# Editing a nanobody against a CXXX repeat peptide modification system protein

The target, a CXXX repeat peptide modification system protein from Bacillota (possibly one domain of it): MSNEKVGIVSEQEKDEILNLYERKTALQELFSSLPCLNNDIAEIELIYEKIVADLGKTTVKLEHWWSEKARKYTWKSSANGSWKIDFNTNEIFLIKVE

The starting nanobody: QVQLQESGGGLVQAGGSLRLSCAASEHTYRILLMGWFRQAPGKEREFVAAIFASWPGTYYADSVKGRFTISRDNAKRTQYLQMSSLKPEDTAVYYCAAVARRRYNPELDALLYWGQGTQVTVSS

A model of the two together, with the target as the first chain:
């Protein structure tokens, strides 16, 4: 694994994606907090459907943010790598599996 | 540690109303979501309602939808559960819950925190 700095984003851009990750985390924790219910599948299905839909919308927004910023800043990319942000420094790193 | 302080529980007759409150007293954490769970004697804990702290969104169990309303006051770091049209089957210990992360943690790990619980008893 290698870890190369390839860019930096503004504080506002960092706050945008931080908010999306926080929303994703909150939805995942809510999903995990629901009891395993074999008894009332219809009721559980409705809240699960809403959580999954909201997770899907959040994931699309995350994908669009990454795609838009990568295009805006022309970050170095790799077929076997992915980007990661450091929320303290706003730095973008390319993480590759070697 | 996030500390959650509940209030507003008690005894009420069927058809009545109660308002539960839960305040988060710790400021080194960022609250992402707040909510309520309940546990009746002999039953598993069940989800009641949740609200996002910083963006739109509420969630309700079907059994309380239309009767209960969750809201927040971000300035007070407080959430409220307005319960109306109460039924004996709403009798339970109600637990405040919050999903929170440390404000200065570089990773986005968050945990679910629980209050001590407040008893709601609905008599016929």
């Amino acid at each position: 694994m290698s870890n190369e700095k390839v860019g930096i984003v503004s504080e506002q851009e960092k706050d945008e994606i931080l908010n999306l990750y926080e929303r994703k985390t909150a939805l995942q924790e809510l999903f995990s907090s629901l009891p395993c219910l074999n008894n009332d599948i219809a009721e559980i299905e409705l809240i699960y459907e809403k959580i999954v839909a909201d997770l899907g919308k959040t994931t699309v927004k995350l994908e669009h943010w990454w795609s838009e910023k990568a295009r805006k800043y022309t970050w170095k990319s790799s077929a076997n790598g992915s980007w990661k942000i450091d929320f303290n420094t706003n730095e973008i790193f390319l993480i590759k599996v070697e | 540690q996030v500390q959650l302080q509940e209030s507003g529980g008690g005894l009420v007759q069927a058809g009545g109303s109660l308002r539960l409150s839960c305040a988060a007293s710790e400021h080194t954490y960022r609250i992402l979501l707040m909510g309520w769970f309940r546990q009746a004697p002999g039953k598993e804990r069940e989800f009641v309602a949740a609200i996002f702290a910083s963006w739109p969104g509420t969630y309700y169990a079907d059994s309380v939808k239309g009767r209960f309303t969750i809201s927040r006051d971000n300035a007070k770091r407080t959430q409220y559960l307005q319960m109306s049209s109460l039924k004996p089957e709403d009798t339970a210990v109600y637990y405040c819950a919050a999903v929170a992360r440390r404000r200065y943690n570089p990773e986005l790990d968050a945990l679910l925190y629980w209050g001590q619980g407040t008893q709601v008893t609905v008599s016929s």

The site spans the target's helical surface from Leu18 to Leu34, helical residues between Glu43 and Asp54, and a strand and loop from Lys84 to Asn88. Numbering is sequential along each chain, with no antibody scheme. All structures and effects on binding here are computed predictions, not laboratory measurements.

Each candidate edits the template, the best nanobody so far, and replaces it only if predicted affinity is higher.

## The loops along the target's helix

The first candidate has phenylalanine in place of Leu33 (CDR1), with serine in place of Pro106 and tyrosine in place of Ala110 (CDR3). Predicted affinity is much lower, and the complex cannot be modelled reliably. Leu33 rests against the target's Ala26 and Ala110 grazes its Thr25 and Glu29, so aromatic rings may crowd this helix.

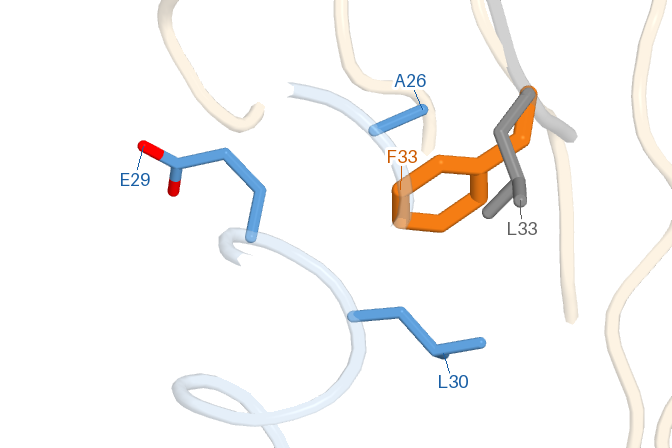
Phenylalanine in place of Leu33 near target Ala26, Glu29 and Leu30, with the old side chain gray, the new orange and target residues blue. Each close-up shows one of several predicted models, with close polar atoms joined by dashes; the discussion ignores those that don't recur across predictions.

With methionine in place of both Val99 and Leu112 in CDR3, predicted affinity is lower. Met99 keeps valine's contact with the target's Glu29 and also reaches its Ala26, while Met112 loses a faint touch on Glu29. These small shifts do not explain the decline.

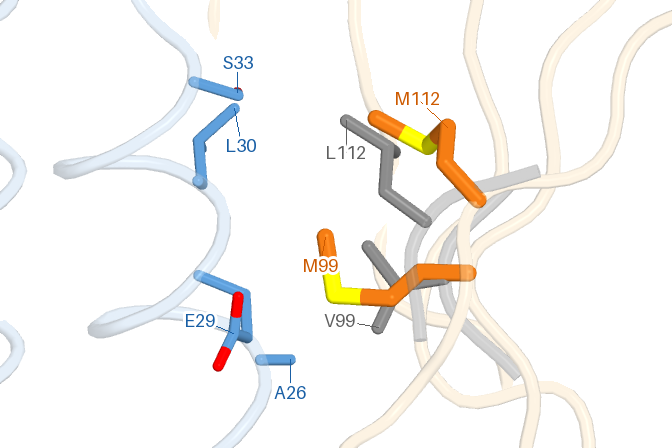
Methionines in place of Val99 and Leu112, with target Ala26, Glu29, Leu30 and Ser33.

Asparagine in place of Leu32 (CDR1) and valine in place of Phe52 (CDR2) leave predicted affinity far lower. No dependable binding mode emerges. Leu32 lies against the target's Glu22 and Phe52 covers its Arg23, Ala26 and Leu27, so the edits probably remove too much nonpolar surface.

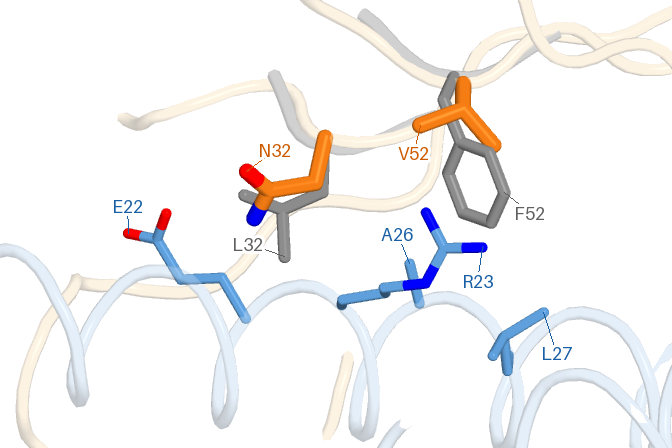
Asparagine in place of Leu32 and valine in place of Phe52, overlaid on the template's pose, with target Glu22, Arg23, Ala26 and Leu27.

Next come lysine in place of Thr58 (CDR2) and arginine in place of Val99 (CDR3). Predicted affinity is much lower, and the docking is uncertain. Thr58 makes a backbone hydrogen bond to the target's Lys50, which another lysine might repel. Arginine could complement the target's Glu29, but may be too large for valine's space.

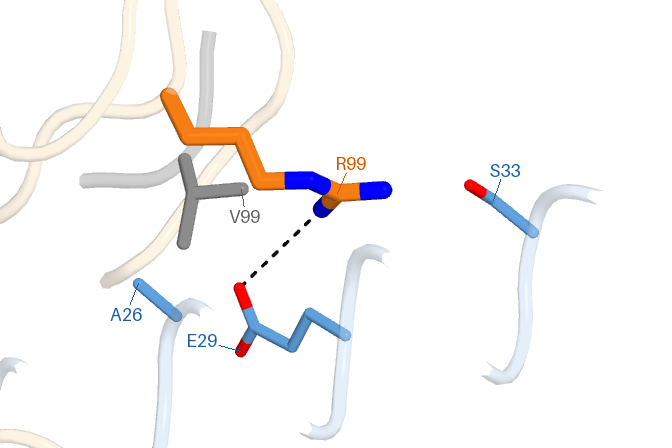
Arginine in place of Val99, with target Ala26, Glu29 and Ser33.

For methionine in place of Phe52 (CDR2) with lysine in place of Leu112 (CDR3), predicted affinity is higher. Met52 still covers the target's Ala26 and Leu27, though not Arg23, and its flexible chain may fit the helix more easily. Lys112 only brushes the target's Glu29 but brings an opposite charge. Either could be responsible, and both enter the template.

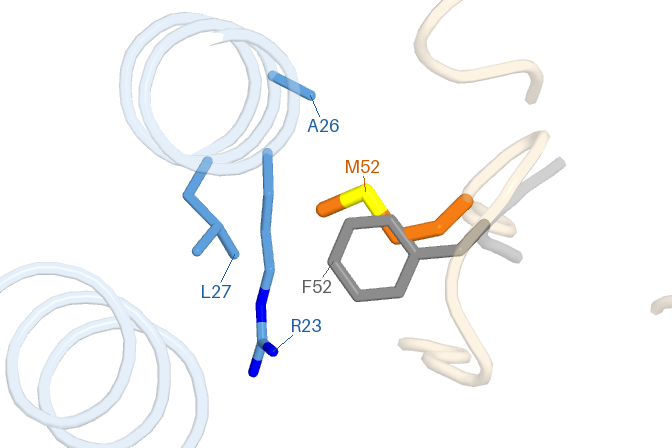
Methionine in place of Phe52, with target Arg23, Ala26 and Leu27.

## CDR3 beside the target's Phe87

Serines in place of Asn105 and Pro106 give a higher predicted affinity, and both are kept. Ser105 lightly touches the target's Phe87 and Asn88, where asparagine had no steady contact. Position 106 goes from grazing those residues to a backbone-to-backbone hydrogen bond with Phe87, plausibly because serine has the amide hydrogen that proline lacks. Meanwhile the nanobody's Leu108 gains contact with the target's Glu22.

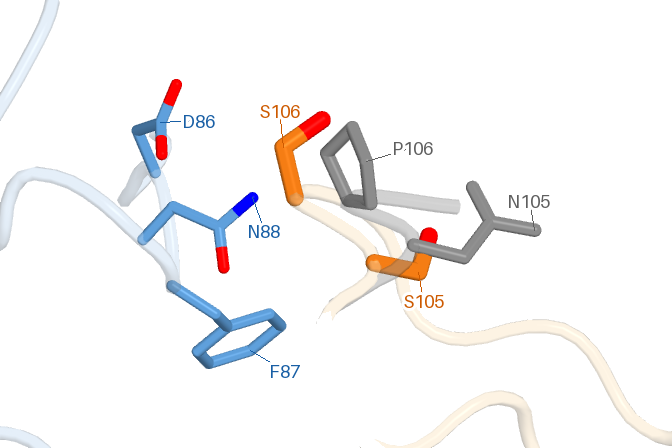
Serines in place of Asn105 and Pro106, with target Asp86, Phe87 and Asn88.

With histidine in place of Ser105 and alanine in place of Ser106, predicted affinity is essentially unchanged, so the serines stay. His105 adds a backbone hydrogen bond to the target's Asn88 without net benefit. Ala106 retains the bond to Phe87, showing that this modelled link needs no hydroxyl.

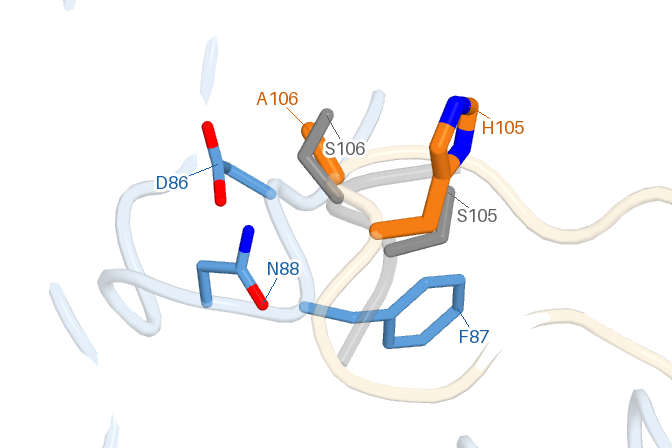
Histidine in place of Ser105 and alanine in place of Ser106, with target Asp86, Phe87 and Asn88.

## CDR2 and the contacts around it

This candidate carries tyrosine in place of Leu32 (CDR1), valine in place of Tyr59 (CDR2) and aspartate in place of Tyr104 (CDR3). Predicted affinity is higher, and all three join the template. Tyr32 extends leucine's contact with the target's Glu22 and Thr25 to Ala26, while Asp104 preserves a backbone hydrogen bond to its Asn88.

Val59 gives up a hydrogen bond to the target's Asp54 and broad packing around its Leu27 and Lys50, only skimming Leu30 and Ile47. However, the nanobody's Ser54 now hydrogen-bonds to the target's Arg23, and its Glu107 meets the target's Lys84. The loops seem to resettle, and no single edit can take the credit.

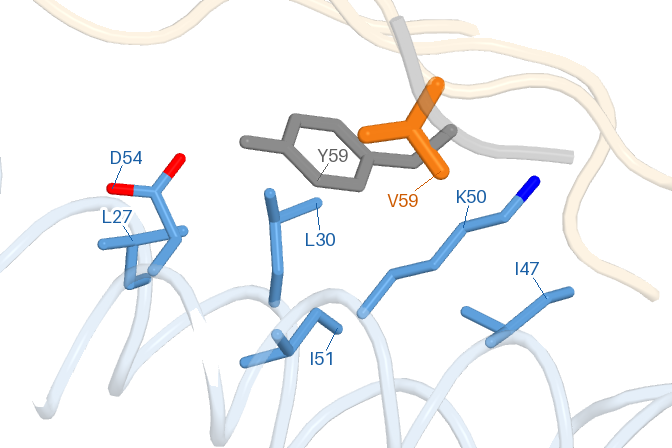
Valine in place of Tyr59, with target Leu27, Leu30, Ile47, Lys50, Ile51 and Asp54.

Phenylalanine in place of Met52 and arginine in place of Ser54, both in CDR2, make predicted affinity much lower. Arg54 gains a salt bridge to the target's Glu22 but loses serine's hydrogen bonds to Arg23. Phe52 shifts from the target's Arg23, which Met52 had come to touch, toward its Leu30. The nanobody's Pro56 and Ser106 also lose backbone bonds, and one salt bridge apparently cannot compensate.

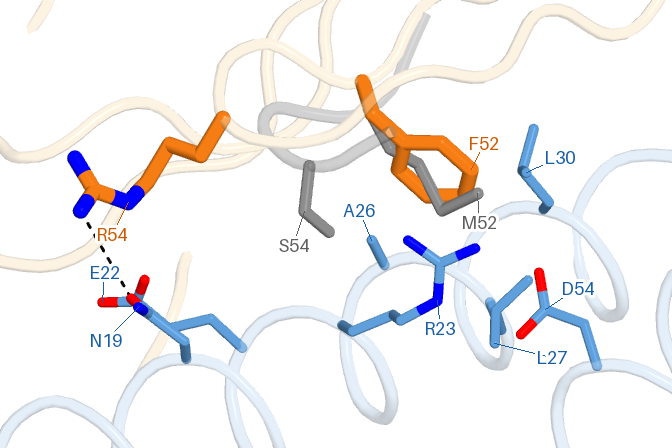
Phenylalanine in place of Met52 and arginine in place of Ser54, with target residues including Glu22, Arg23, Ala26 and Leu27.

## Charges and backbone bonds in CDR3

With lysine in place of Arg101 and aspartate in place of Glu107, predicted affinity is far lower, and the nanobody's placement is unreliable. In the template, Arg101 leans on the target's Leu18 and pairs with its Glu22, while Glu107 pairs with its Lys84. Both edits conserve charge, which suggests that reach and shape matter too.

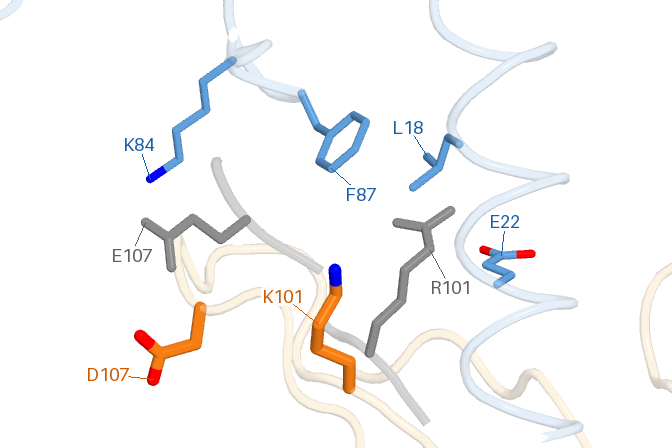
Lysine in place of Arg101 and aspartate in place of Glu107, overlaid on the template's pose, with target Leu18, Glu22, Lys84 and Phe87.

Arginine in place of Ser105 and glycine in place of Ser106 yield a much lower predicted affinity, with no trustworthy complex. Glycine may loosen the backbone that bonds to the target's Phe87. Bulk at 105 is a weaker explanation, since histidine was accommodated.

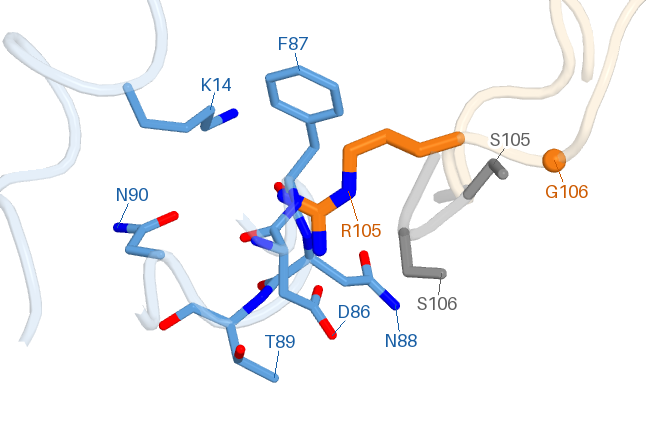
Arginine in place of Ser105 and glycine in place of Ser106, overlaid on the template's pose, with target residues including Asp86, Phe87 and Asn88.

Another candidate has alanine in place of Pro56 (CDR2) and asparagine in place of Ser106. Its predicted affinity is far lower and its orientation unresolved. The original residues make backbone bonds to the target's Arg23 and Phe87 respectively, and either change might distort the supporting loop.

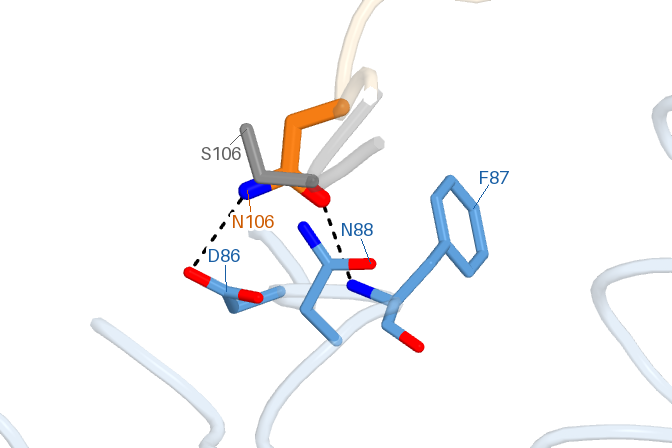
Asparagine in place of Ser106, with target Asp86, Phe87 and Asn88.

## Between the target's helix and strand

Threonines in place of Tyr32 (CDR1) and Ser105 (CDR3) bring predicted affinity much lower, leaving no clear docking. Threonine probably cannot span the target's Glu22, Thr25 and Ala26 as tyrosine does. Its branch could also disturb the loop beside the target's Phe87.

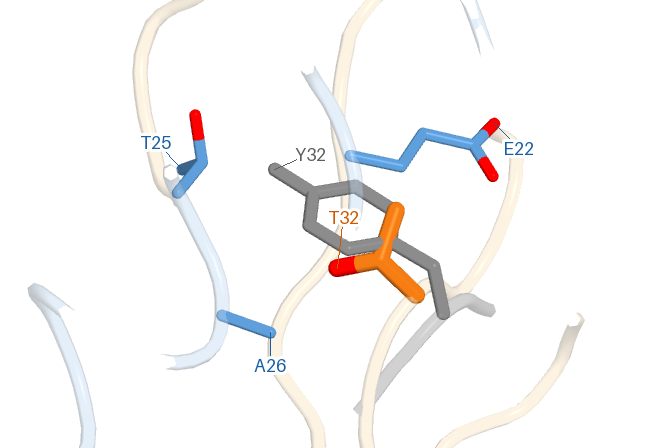
Threonine in place of Tyr32, overlaid on the template's pose, with target Glu22, Thr25 and Ala26.

With glycine in place of Trp55 (CDR2) and aspartate in place of Glu107 (CDR3), predicted affinity is far lower. Position 55 only grazes the target's Arg23 either way, but Asp107 loses the salt bridge to Lys84, probably being too short. The nanobody's Ser54 and Asp104 each lose a hydrogen bond as well, so a looser CDR2 may contribute.

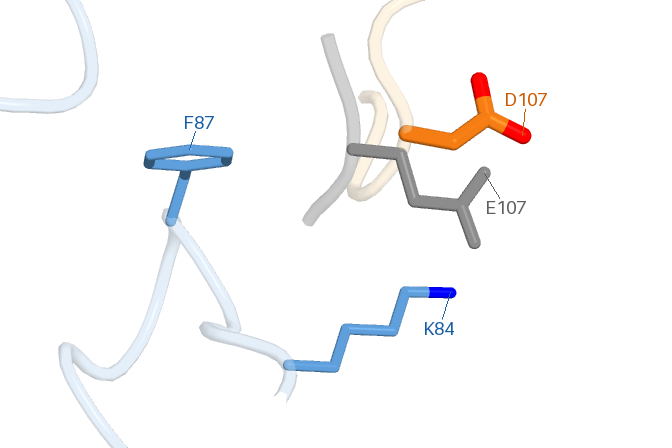
Aspartate in place of Glu107, with target Lys84 and Phe87.

Tryptophan in place of Tyr32, glutamate in place of Ser106 and phenylalanine in place of Glu107 give a much lower predicted affinity. The resulting model is too uncertain to read. Phenylalanine cannot form the salt bridge with the target's Lys84, glutamate may be repelled by its Asp86, and tryptophan may crowd its helix.

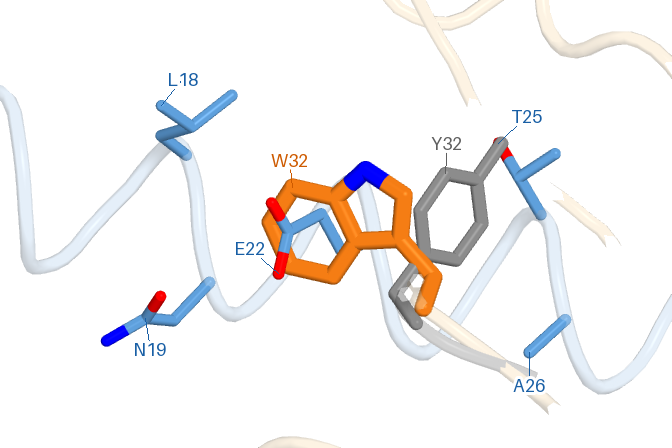
Tryptophan in place of Tyr32, overlaid on the template's pose, with target residues including Glu22, Thr25 and Ala26.

## Around the target's Ala26 and Glu22

For glutamate in place of Leu33 (CDR1) and arginine in place of Ala50 (CDR2), predicted affinity is far lower, and no convincing complex forms. Leu33 sits against the target's Ala26 and Leu30, and Ala50 just reaches that leucine. Burying charges on this nonpolar patch is likely costly.

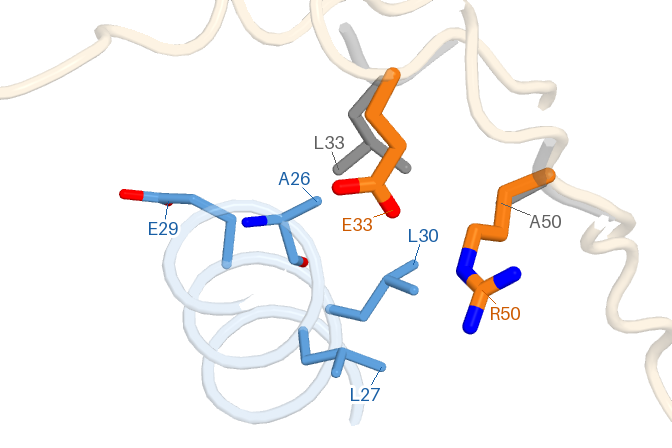
Glutamate in place of Leu33 and arginine in place of Ala50, overlaid on the template's pose, with target Ala26, Leu27, Glu29 and Leu30.

Leucine in place of Tyr32 (CDR1) with valine in place of Leu108 (CDR3) makes predicted affinity lower. Val108 keeps contact with the target's Tyr21, Glu22 and Thr25 and adds Phe87. However, the nanobody's Leu32 and Leu33 both miss the target's Ala26, and its Ser54 loses a backbone bond to Arg23. A looser grip on the helix may explain the result.

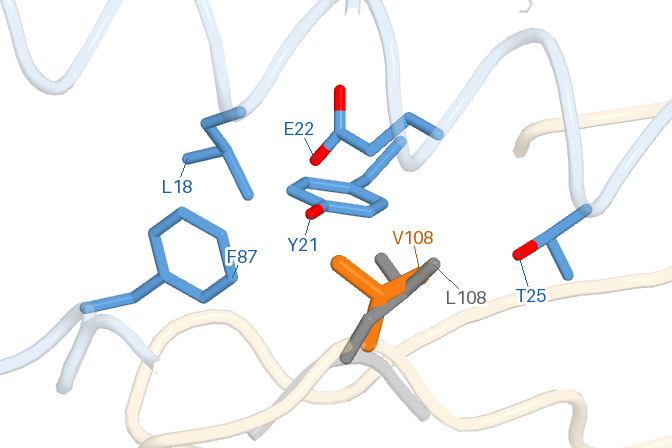
Valine in place of Leu108, with target Leu18, Tyr21, Glu22, Thr25 and Phe87.

With tyrosine in place of Arg30 (CDR1) and threonine in place of Ser105 (CDR3), predicted affinity is much lower and the binding mode doubtful. Tyrosine cannot reproduce arginine's salt bridge with the target's Glu22. Thr105, beside the target's Phe87, also appeared in an earlier poorly docked candidate and may share responsibility.

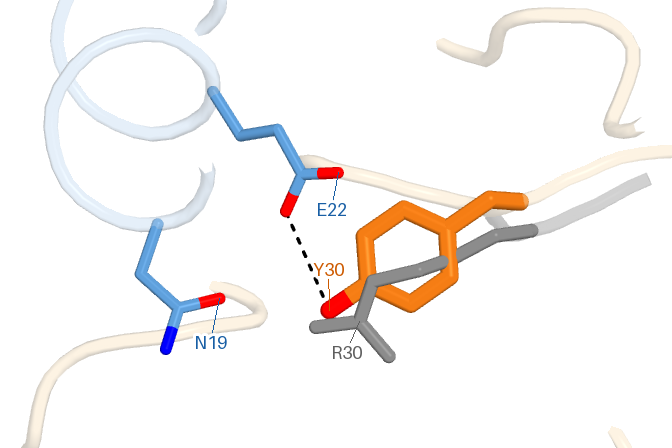
Tyrosine in place of Arg30, with target Asn19 and Glu22.

## What the target wants

The best design carries Tyr32, Met52, Val59, Asp104, Ser105, Ser106 and Lys112. Its interface is confidently modelled, and its predicted affinity is much higher than the starting nanobody's.

Its sequence: QVQLQESGGGLVQAGGSLRLSCAASEHTYRIYLMGWFRQAPGKEREFVAAIMASWPGTVYADSVKGRFTISRDNAKRTQYLQMSSLKPEDTAVYYCAAVARRRDSSELDALKYWGQGTQVTVSS

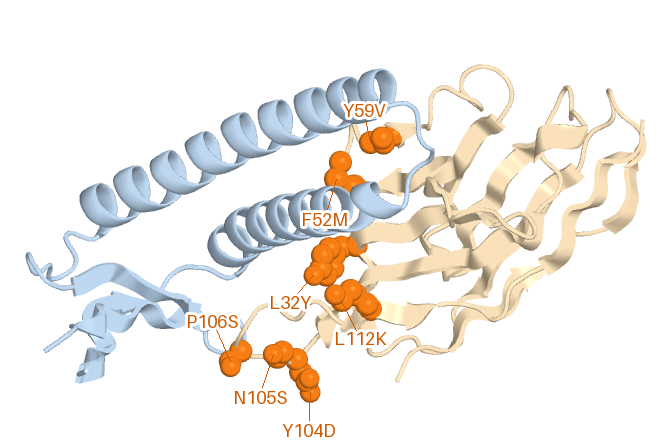
The final complex, with the target pale blue, the nanobody pale orange and side chains that differ from the start as orange spheres.

The predictions favor uncharged packing around the target's Ala26, Leu27 and Leu30, supplied by the nanobody's Tyr32, Leu33 and Met52. Its Leu108 covers the target's Tyr21 and Thr25, and its framework Phe37 and Phe47 meet the target's Ser33 and Leu34. Long charged side chains surround this core: the nanobody's Arg30 and Arg101 pair with the target's Glu22, Lys112 with Glu29, and Glu107 with Lys84.

They also favor backbone bonds from the nanobody's Ser54 and Pro56 to the target's Arg23, from Asp104 to Asn88, and from a small serine or alanine at 106 to Phe87.

Because every candidate combines edits, individual preferences remain inferences. With that limit, the predictions argue against charges on the nonpolar patch, small polar residues at 32, glycine at 55 or 106, and shortened salt-bridge partners, even when their charge is preserved.